# Nanobody recognition of a LuxR family regulator

The target is a LuxR family transcriptional regulator from Brevibacterium, possibly a single domain of it: MMTDNPHIQNLGELAEELLQKARGASSGRAAHSVYSGRYLKQALLTLTAGTTMAEHDSPPEATLQVLQGSVALSSAEESWDLRAGDIMTIPPEGTDARRGDNRGVTLRVQVTQ

The starting nanobody, numbered sequentially along its chain, is: QVQLQESGGGLVQAGGSLRLSCAASGSDFDIDEMGWYRQAPGKEREFVAAILLEIFLAYADSVKGRFTISRDNAKNTVYLQMNSLKPEDTAVYYCAVELSQEDFTPYWGQGTQVTVSS

The predicted pose of the binder on its target:
């Protein structure tokens, strides 16, 4: 079988597909690797309402971008509300950040190596 | 191709602990996400825990606070530490891996049985 796959991906379409997968799953979560190269990795992550995630270790350089929906992020000292279109840089030393309540949000995570 | 080998299942008393392992082997694939799912008899497979790029840990509400997922990147191995086990945790536990080169196609292990008795 031959495919015409030019390595072009539409993140909006992927985000919609991933959200439907998450809504259909008992977990309320879904993830998808978009790109993994020598120096750069990107993934999409979808969380439905009531789903939380914890940050464990910060990578050397990383960003988090909200593609659709909204998410509340929190740390021991502060919280932030991010909405579609927002991007946040993740500091190298921010290992204690904790994600808050998420209501059907899709995130793009980009990490350098 | 990725080969997944789960281990660590078994029979344990309620309140006990088990540690599951899943080693991923194969040539030249980058693994961006590893996780655990479980399926009890007569029920649909459900999400348990996952780790993405060592940055994000996600847990099902039913296991939060009792289970801990971790990863040894050097060995492409994911672990699930299960504490305070309950009879409701009885299930076949499956390792799941998503490769950076493939769209929406997780690889599944064969599963390992966890049985929690009272």
């Amino acid at each position: 079988m031959m495919t015409d796959n030019p390595h072009i991906q539409n993140l909006g379409e992927l985000a919609e597909e991933l959200l439907q997968k998450a809504r259909g799953a008992s977990s309320g979560r879904a993830a998808h690797s978009v790109y993994s190269g020598r120096y750069l990795k990107q993934a999409l992550l979808t969380l439905t309402a009531g789903t939380t995630m914890a940050e464990h270790d910060s990578p050397p350089e990383a960003t988090l971008q909200v593609l659709q929906g909204s998410v509340a992020l929190s740390s021991a000292e502060e919280s932030w509300d991010l909405r579609a279109g927002d991007i946040m840089t993740i500091p190298p030393e921010g290992t204690d950040a904790r994600r808050g309540d998420n209501r059907g949000v899709t995130l793009r995570v980009q990490v350098t190596q | 191709q990725v080969q997944l080998q789960e281990s660590g299942g078994g029979l344990v008393q309620a309140g006990g602990s088990l540690r599951l392992s899943c080693a991923a082997s194969g040539s030249d694939f980058d693994i961006d996400e590893m996780g655990w799912y479980r399926q009890a008899p007569g029920k649909e497979r459900e999400f348990v825990a996952a780790i993405l790029l060592e940055i994000f840990l996600a847990y099902a509400d039913s296991v939060k606070g009792r289970f801990t997922i971790s990863r040894d990147n050097a060995k492409n191995t994911v672990y699930l530490q299960m504490n305070s086990l309950k009879p409701e945790d009885t299930a076949v536990y499956y390792c799941a891996v998503e490769l950076s080169q493939e769209d929406f196609t997780p690889y599944w292990g064969q599963g390992t049985q966890v049985t929690v008795s009272s």

All structures and binding outcomes here are computed, and none comes from a measurement.

## 1. Position 101

Asparagine in place of the binder's Gln101, in CDR3, is predicted to leave binding about the same. Neither amide holds a steady contact with the target, so shortening the side chain has little to disturb. The starting design stays.

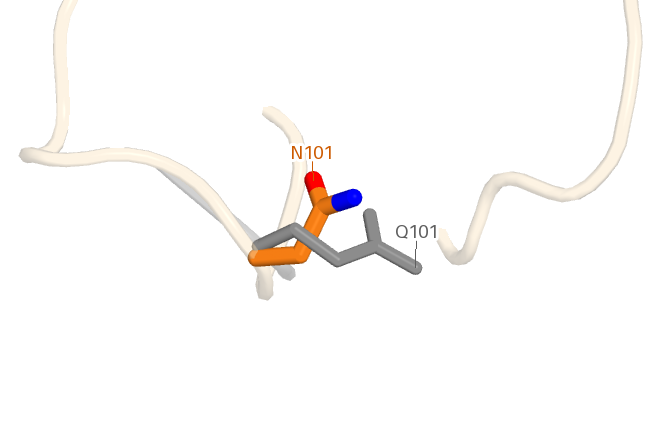
Asparagine (orange) in place of Gln101 (gray), old binder overlaid on the new pose, with no target residue (blue elsewhere) near enough to draw. In every panel, a dashed line is a polar contact in that particular model; the text counts only contacts that most of the models share.

## 2. Position 57

Threonine in place of Leu57, in CDR2, makes no appreciable difference to predicted binding. Both residues form a backbone hydrogen bond with target Ala54 and rest against target His56. Threonine adds another bond to the Ala54 backbone without evident benefit, and leucine is retained.

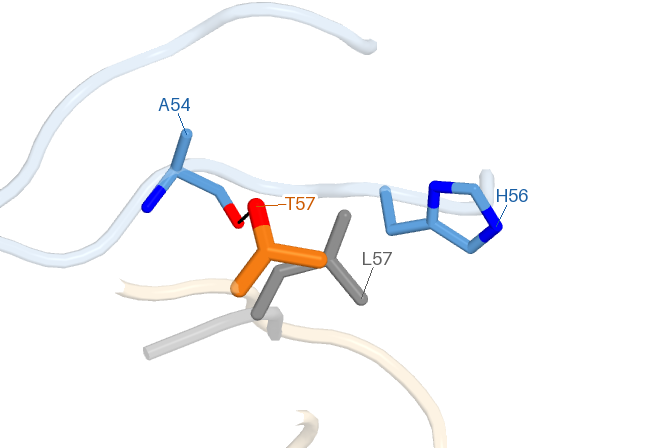
Threonine in place of Leu57, with target Ala54 and His56.

## 3. Position 102

Arginine in place of Glu102, in CDR3, is predicted to improve binding. The glutamate only grazes target His32, whereas the arginine packs against target Met2. The pose shifts, and the binder's Asp32 gains contact with target His32 and a hydrogen bond to the backbone of target Ser33. The benefit may come from the reversed charge, the longer reach or this repositioning. The variant becomes the best design so far.

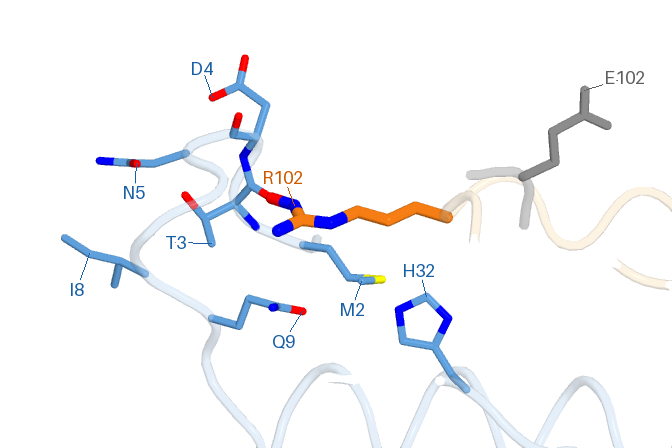
Arginine in place of Glu102, old binder overlaid on the new pose, with target residues including Met2, Asp4 and His32.

## 4. Position 52

With isoleucine in place of Leu52, in CDR2, predicted binding is essentially unchanged. The side chain keeps target Met53 as a partner and exchanges target Ala31 for Arg29. The isomer apparently rearranges the packing without adding to it, and is not kept.

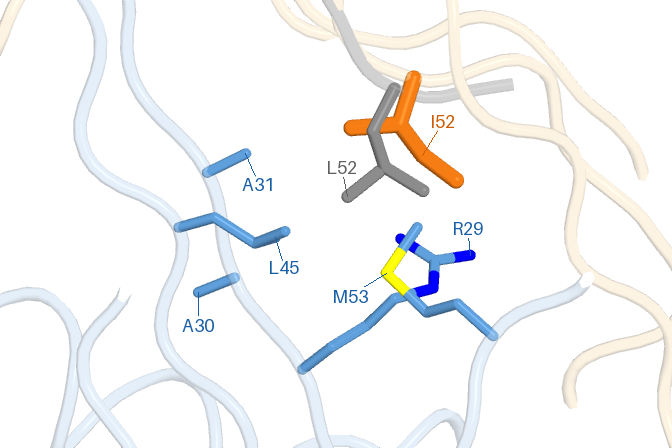
Isoleucine in place of Leu52, with target Arg29, Ala31 and Met53.

## 5. Positions 56, 57, 98 and 102

This variant has tyrosine in place of Phe56, glycine in place of Leu57, serine in place of Glu98 and methionine in place of Arg102. Together they are predicted to impair binding.

Tyr56 keeps much of the ring's packing and adds a hydrogen bond to target Arg108. Gly57, however, retains only the backbone bond to target Ala54, Ser98 gives up glutamate's salt bridge to target Lys21, and Met102 has no steady partner. These losses, in a shifted pose, plausibly outweigh the gain, though their shares are unknown. None of the substitutions is kept.

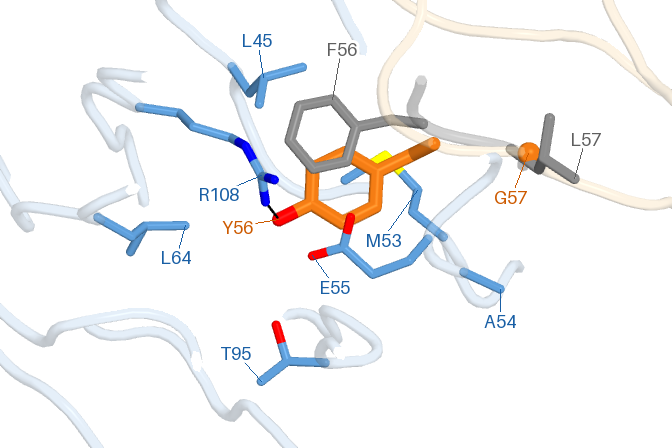
Tyrosine in place of Phe56 and glycine in place of Leu57, with target Leu45, Met53, Ala54 and Arg108.

## 6. Position 101

Asparagine in place of Gln101, now alongside Arg102, is predicted to have little effect on binding. Either amide merely brushes target His32. The binder's Arg102 loses its contact with target Met2, which suggests that this contact matters little. Glutamine stays.

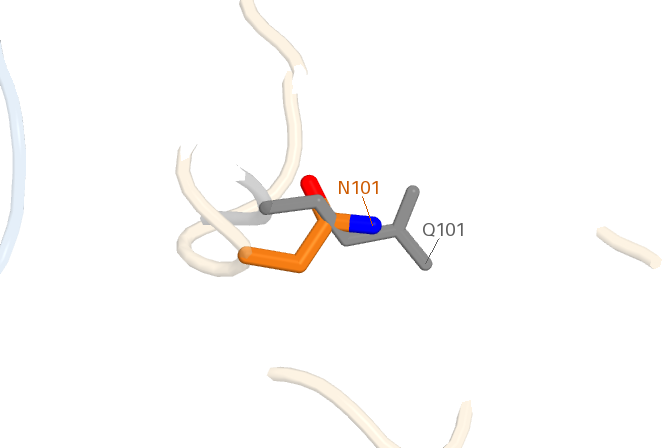
Asparagine in place of Gln101, with no target residue close enough to draw.

## 7. Position 52

Phenylalanine in place of Leu52 brings a predicted improvement in binding. Leucine packs on target Ala31 and Met53, while the ring lies against target Ala31, His32 and Ala43. Small alanine side chains leave a strand surface open, and a broad aromatic group probably covers it better than leucine or isoleucine.

Elsewhere, the binder's Glu33 gains a salt bridge to target Arg29 and its framework Phe47 meets target Ser26, although its Leu53 loses some packing. This is now the best design so far.

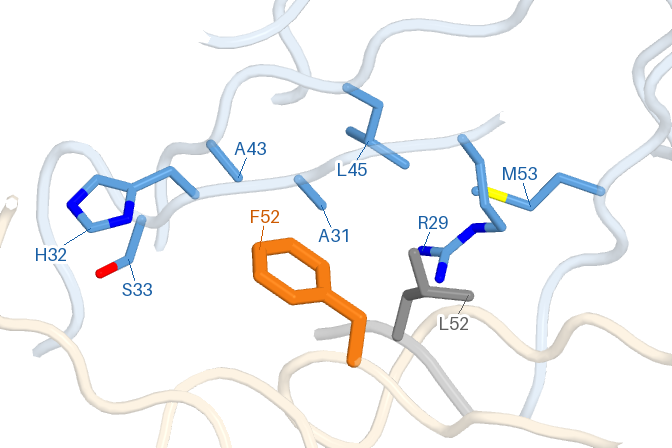
Phenylalanine in place of Leu52, with target Ala31, His32, Ala43 and Met53.

## 8. Positions 32, 54, 57 and 98

Here the binder carries arginine in place of Asp32, tyrosine in place of Glu54, valine in place of Leu57 and aspartate in place of Glu98. The combination is predicted to impair binding greatly.

Val57 and Asp98 preserve their predecessors' contacts, and position 54 remains peripheral. The conspicuous loss is in CDR1, where Asp32 hydrogen-bonds to target His32 and Ser33 but arginine finds no steady partner. A long cation is a poor substitute for a compact acceptor, making this a likely but unproven cause. The pose also shifts, and the variant is dropped.

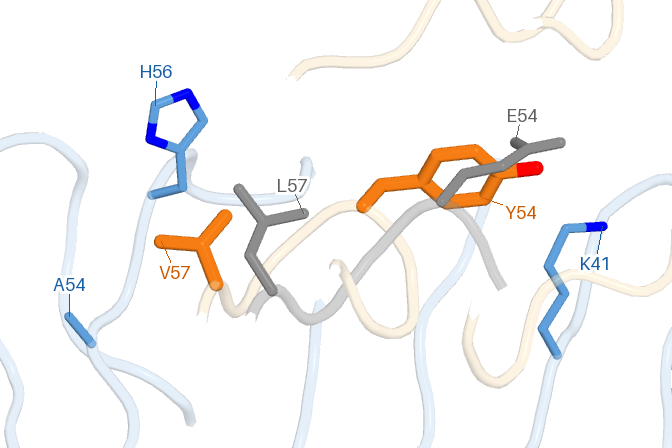
Valine in place of Leu57 and tyrosine in place of Glu54, with target Lys41, Ala54 and His56.

## 9. Position 98

Glycine in place of Glu98 is predicted to impair binding severely. The salt bridge to Lys21 on the target helix disappears and the pose shifts, separating the binder's Phe47 from target Ser26 and its Phe52 from target His32. A side chain that engages Lys21 may steady the whole interface, though glycine's flexibility could also unsettle the base of CDR3. Glutamate stays.

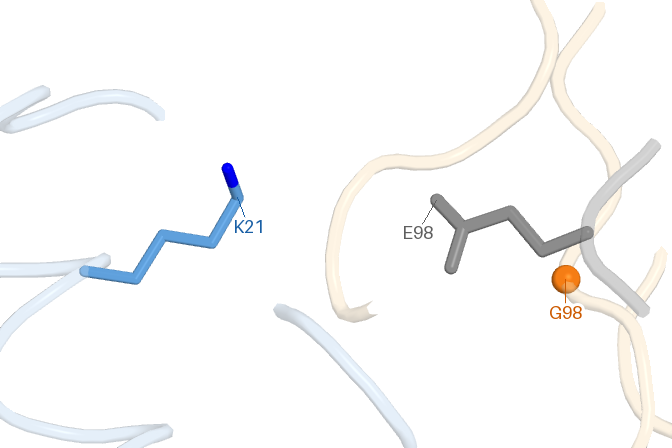
Glycine in place of Glu98, with target Lys21.

## 10. Position 102

Predicted binding weakens with lysine in place of Arg102. In the best design so far, the arginine packs on target Leu14 and His32 and forms a salt bridge with target Glu17. Lysine packs on target Met2 instead, and the binder's Ser100 loses its backbone hydrogen bond to target His32. Positive charge alone seems insufficient, perhaps because arginine's flat guanidinium group can pack and pair at once. Arginine is retained.

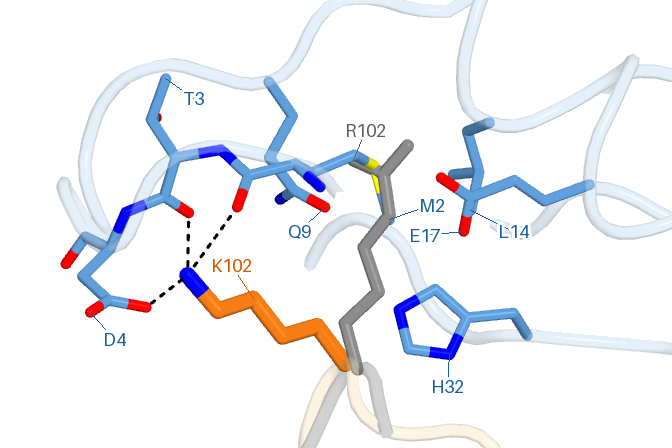
Lysine in place of Arg102, with target Met2, Leu14, Glu17 and His32.

## 11. Position 102

Glutamate in place of Arg102, a return to the starting residue, is predicted to impair binding sharply. It only skims target His32, and the binder's Phe104 loses contact with target Leu14. An acid cannot replace the salt bridge to target Glu17 and may be repelled there, which would explain a larger penalty than lysine's. The substitution is discarded.

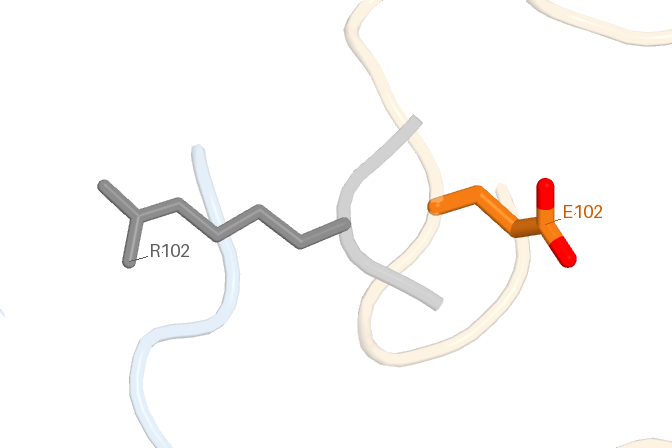
Glutamate in place of Arg102, old binder overlaid on the new pose, with no target residue near enough to draw.

## 12. Positions 52, 53, 102 and 104

Threonine in place of Phe52, arginine in place of Leu53, phenylalanine in place of Arg102 and lysine in place of Phe104 together cause a large predicted loss of binding. The complex cannot be modelled reliably, so only the old contacts offer clues.

The binder's Phe104 normally lies against target Leu14, Glu17, Leu18, Lys21 and His32. Lysine would bring charge to those leucines and sit near another lysine. The ring at 52 and the salt-bridging arginine at 102 are removed too, so no single cause can be assigned. The variant is dropped.

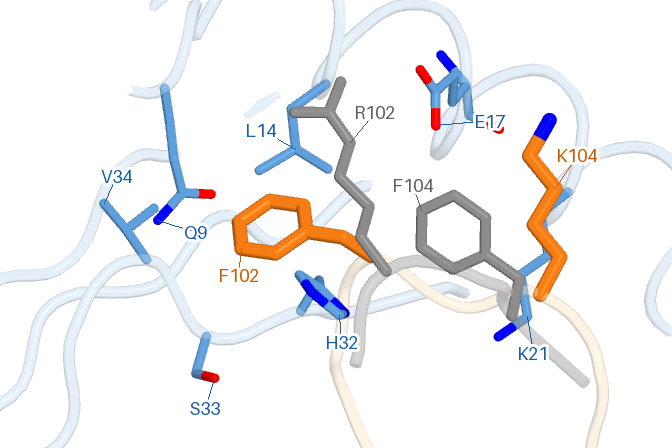
Lysine in place of Phe104 and phenylalanine in place of Arg102, overlaid on the earlier pose, with target Leu14, Glu17, Lys21 and His32.

## 13. Positions 32, 53, 100 and 104

The substitutions are serine in place of Asp32, alanine in place of Leu53, threonine in place of Ser100 and leucine in place of Phe104. They are predicted to impair binding markedly, and no dependable pose emerges. Serine may be too short to reproduce aspartate's bonds to target His32 and Ser33, and leucine offers the target helix less surface than a ring. Both explanations are tentative, and nothing is carried forward.

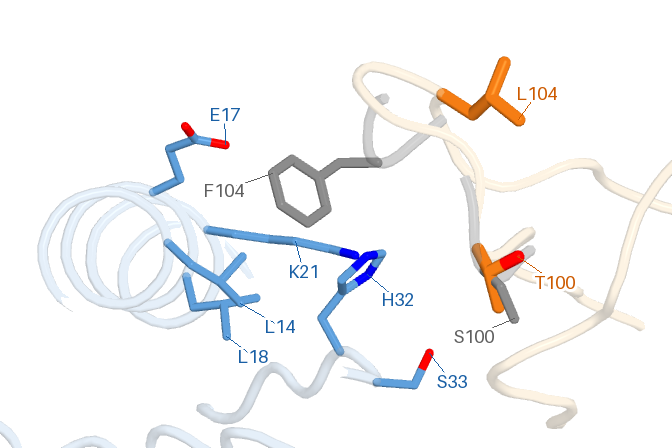
Leucine in place of Phe104 and threonine in place of Ser100, overlaid on the earlier pose, with target Leu14, Leu18, Lys21 and His32.

## 14. Position 102

Methionine in place of Arg102 is predicted to impair binding. It preserves the packing on target Leu14 and His32 but cannot pair with target Glu17, and the backbone bond from the binder's Ser100 to target His32 again disappears. Taken with the lysine result, this suggests that the site rewards shape and charge together. Arginine stays.

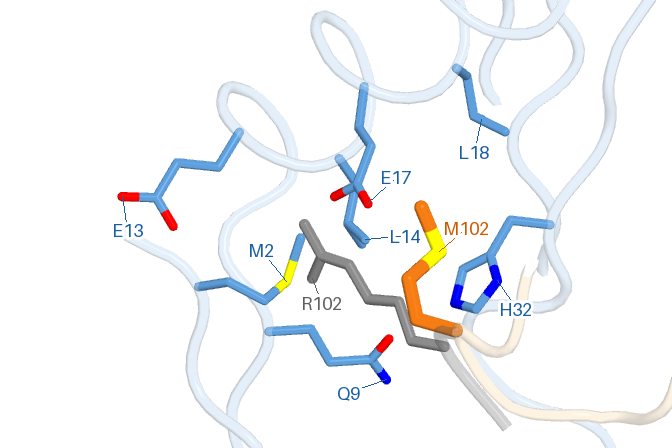
Methionine in place of Arg102, with target Leu14, Glu17 and His32.

## 15. Position 56

A steep fall in predicted binding follows from arginine in place of Phe56, in CDR2. The phenylalanine packs against target Leu45, Met53, Glu55 and Val109, while the variant has no trustworthy pose. This largely nonpolar patch probably cannot compensate for burying a charge, despite the nearby glutamate. The ring is kept.

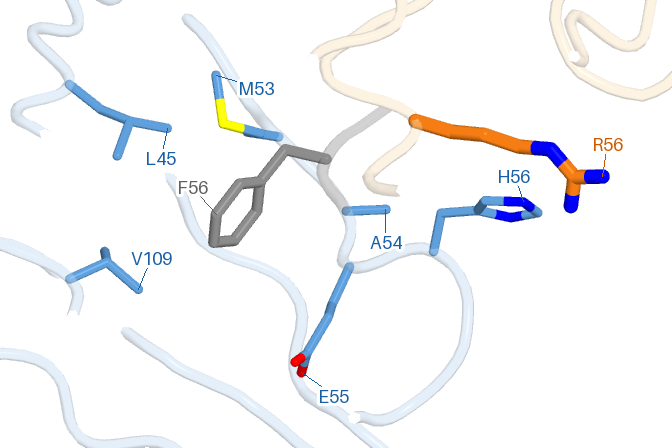
Arginine in place of Phe56, overlaid on the earlier pose, with target Leu45, Met53, Glu55 and Val109.

## 16. Positions 55, 57, 98 and 101

This variant combines glutamate in place of Ile55, threonine in place of Leu57, threonine in place of Glu98 and asparagine in place of Gln101. It is predicted to improve binding greatly.

The binder's Glu55 keeps the backbone bond to target His56 and trades isoleucine's packing for a hydrogen bond to target Gln110, despite lying near the like-charged target Glu55. Thr57 retains the backbone bond to target Ala54 and adds a hydrogen bond to target His56. Thr98 holds target Lys21 through a hydrogen bond, so a salt bridge is not required there. Asn101 has no steady contact.

Thr57 and Asn101 each made little difference in earlier designs, which hints at positions 55 and 98 or at a joint effect without establishing either. All four substitutions enter the best design so far.

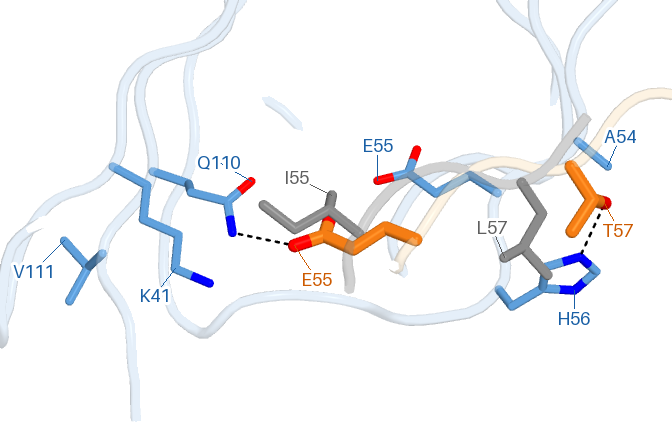
Glutamate in place of Ile55 and threonine in place of Leu57, with target Ala54, Glu55, His56 and Gln110.

## 17. Positions 30, 52, 98 and 102

With glycine in place of Asp30, serine in place of Phe52, tyrosine in place of Thr98 and histidine in place of Arg102, binding is predicted to be much weaker. No reliable pose is found. Asp30 is peripheral, but serine removes the ring that now covers target Arg29, Ala30, Ala31 and Met53. Tyrosine may crowd target Lys21, and the shorter, mostly neutral histidine is unlikely to pair with target Glu17 as arginine does. Any of these could contribute, and the variant is dropped.

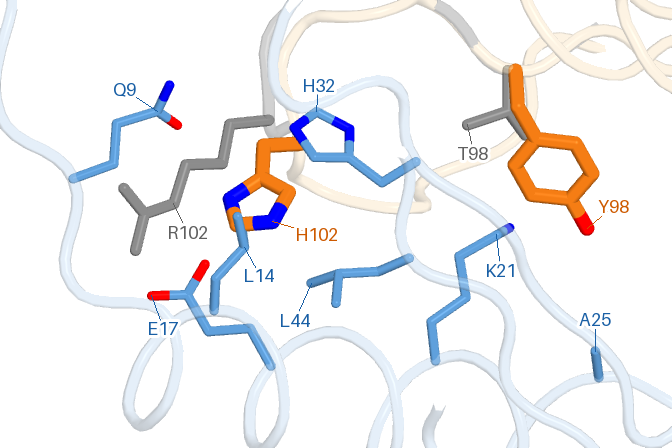
Histidine in place of Arg102 and tyrosine in place of Thr98, overlaid on the earlier pose, with target Leu14, Glu17 and Lys21.

## 18. Positions 32, 58, 98 and 104

Asparagine in place of Asp32, isoleucine in place of Ala58, methionine in place of Thr98 and tyrosine in place of Phe104 are jointly predicted to impair binding heavily.

Ile58 adds packing on target Met53, but Asn32 loses the hydrogen bonds to target His32 and Ser33, and Met98 does not engage target Lys21. Tyr104 still packs on target Leu18 and Lys21 while letting go of Leu14, Glu17 and His32. Even conservative substitutions can thus accompany a broad loss of contact, though their effects cannot be separated here. None is kept.

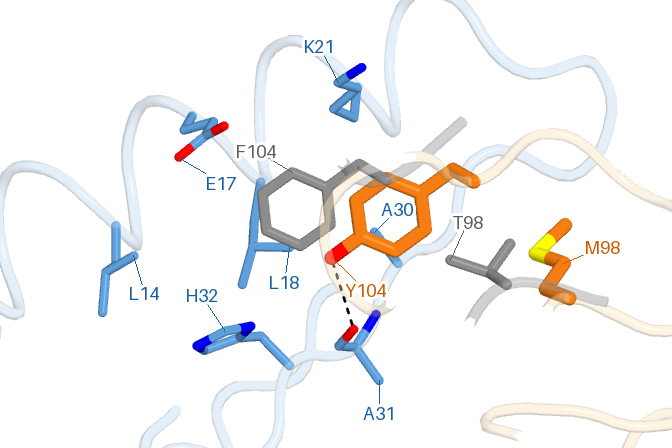
Tyrosine in place of Phe104 and methionine in place of Thr98, with target Leu14, Leu18, Lys21 and His32.

## The final design

The best design overall is variant 16, predicted to bind far better than the start, with a confidently modelled interface. It differs from the start by Phe52, Glu55, Thr57, Thr98, Asn101 and Arg102.

Its sequence is: QVQLQESGGGLVQAGGSLRLSCAASGSDFDIDEMGWYRQAPGKEREFVAAIFLEEFTAYADSVKGRFTISRDNAKNTVYLQMNSLKPEDTAVYYCAVTLSNRDFTPYWGQGTQVTVSS

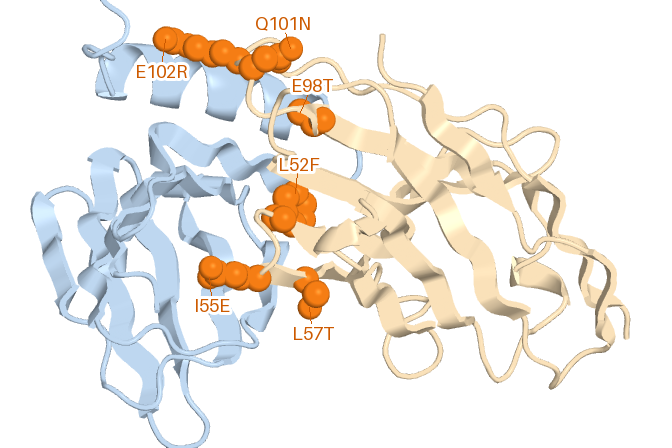
The final complex, with the target pale blue, the binder pale orange and the side chains that differ from the start as orange spheres.

## What the target wants

Along the target helix, the predictions favor arginine at binder position 102, against target Leu14 and Glu17, over lysine, methionine and especially glutamate. Binder position 98 appears to need a polar group that reaches target Lys21, as threonine does in the final design, and glycine should be avoided. Phenylalanine is preferred at binder position 104, although its replacements appear only in combinations.

On the target strands, the predictions favor aromatic rings at binder positions 52 and 56, covering the surface around target Ala31, Leu45 and Met53. Arginine at 56 is strongly disfavored. Binder positions 55 and 57 form backbone bonds with target His56 and Ala54, and glutamate and threonine there add hydrogen bonds as part of the best combination.

Aspartate at binder position 32, bonded to target His32 and Ser33, is worth preserving, since every variant that replaces it is predicted to bind far worse, though always with other substitutions present. Binder position 101 contributes little contact and accepts either amide.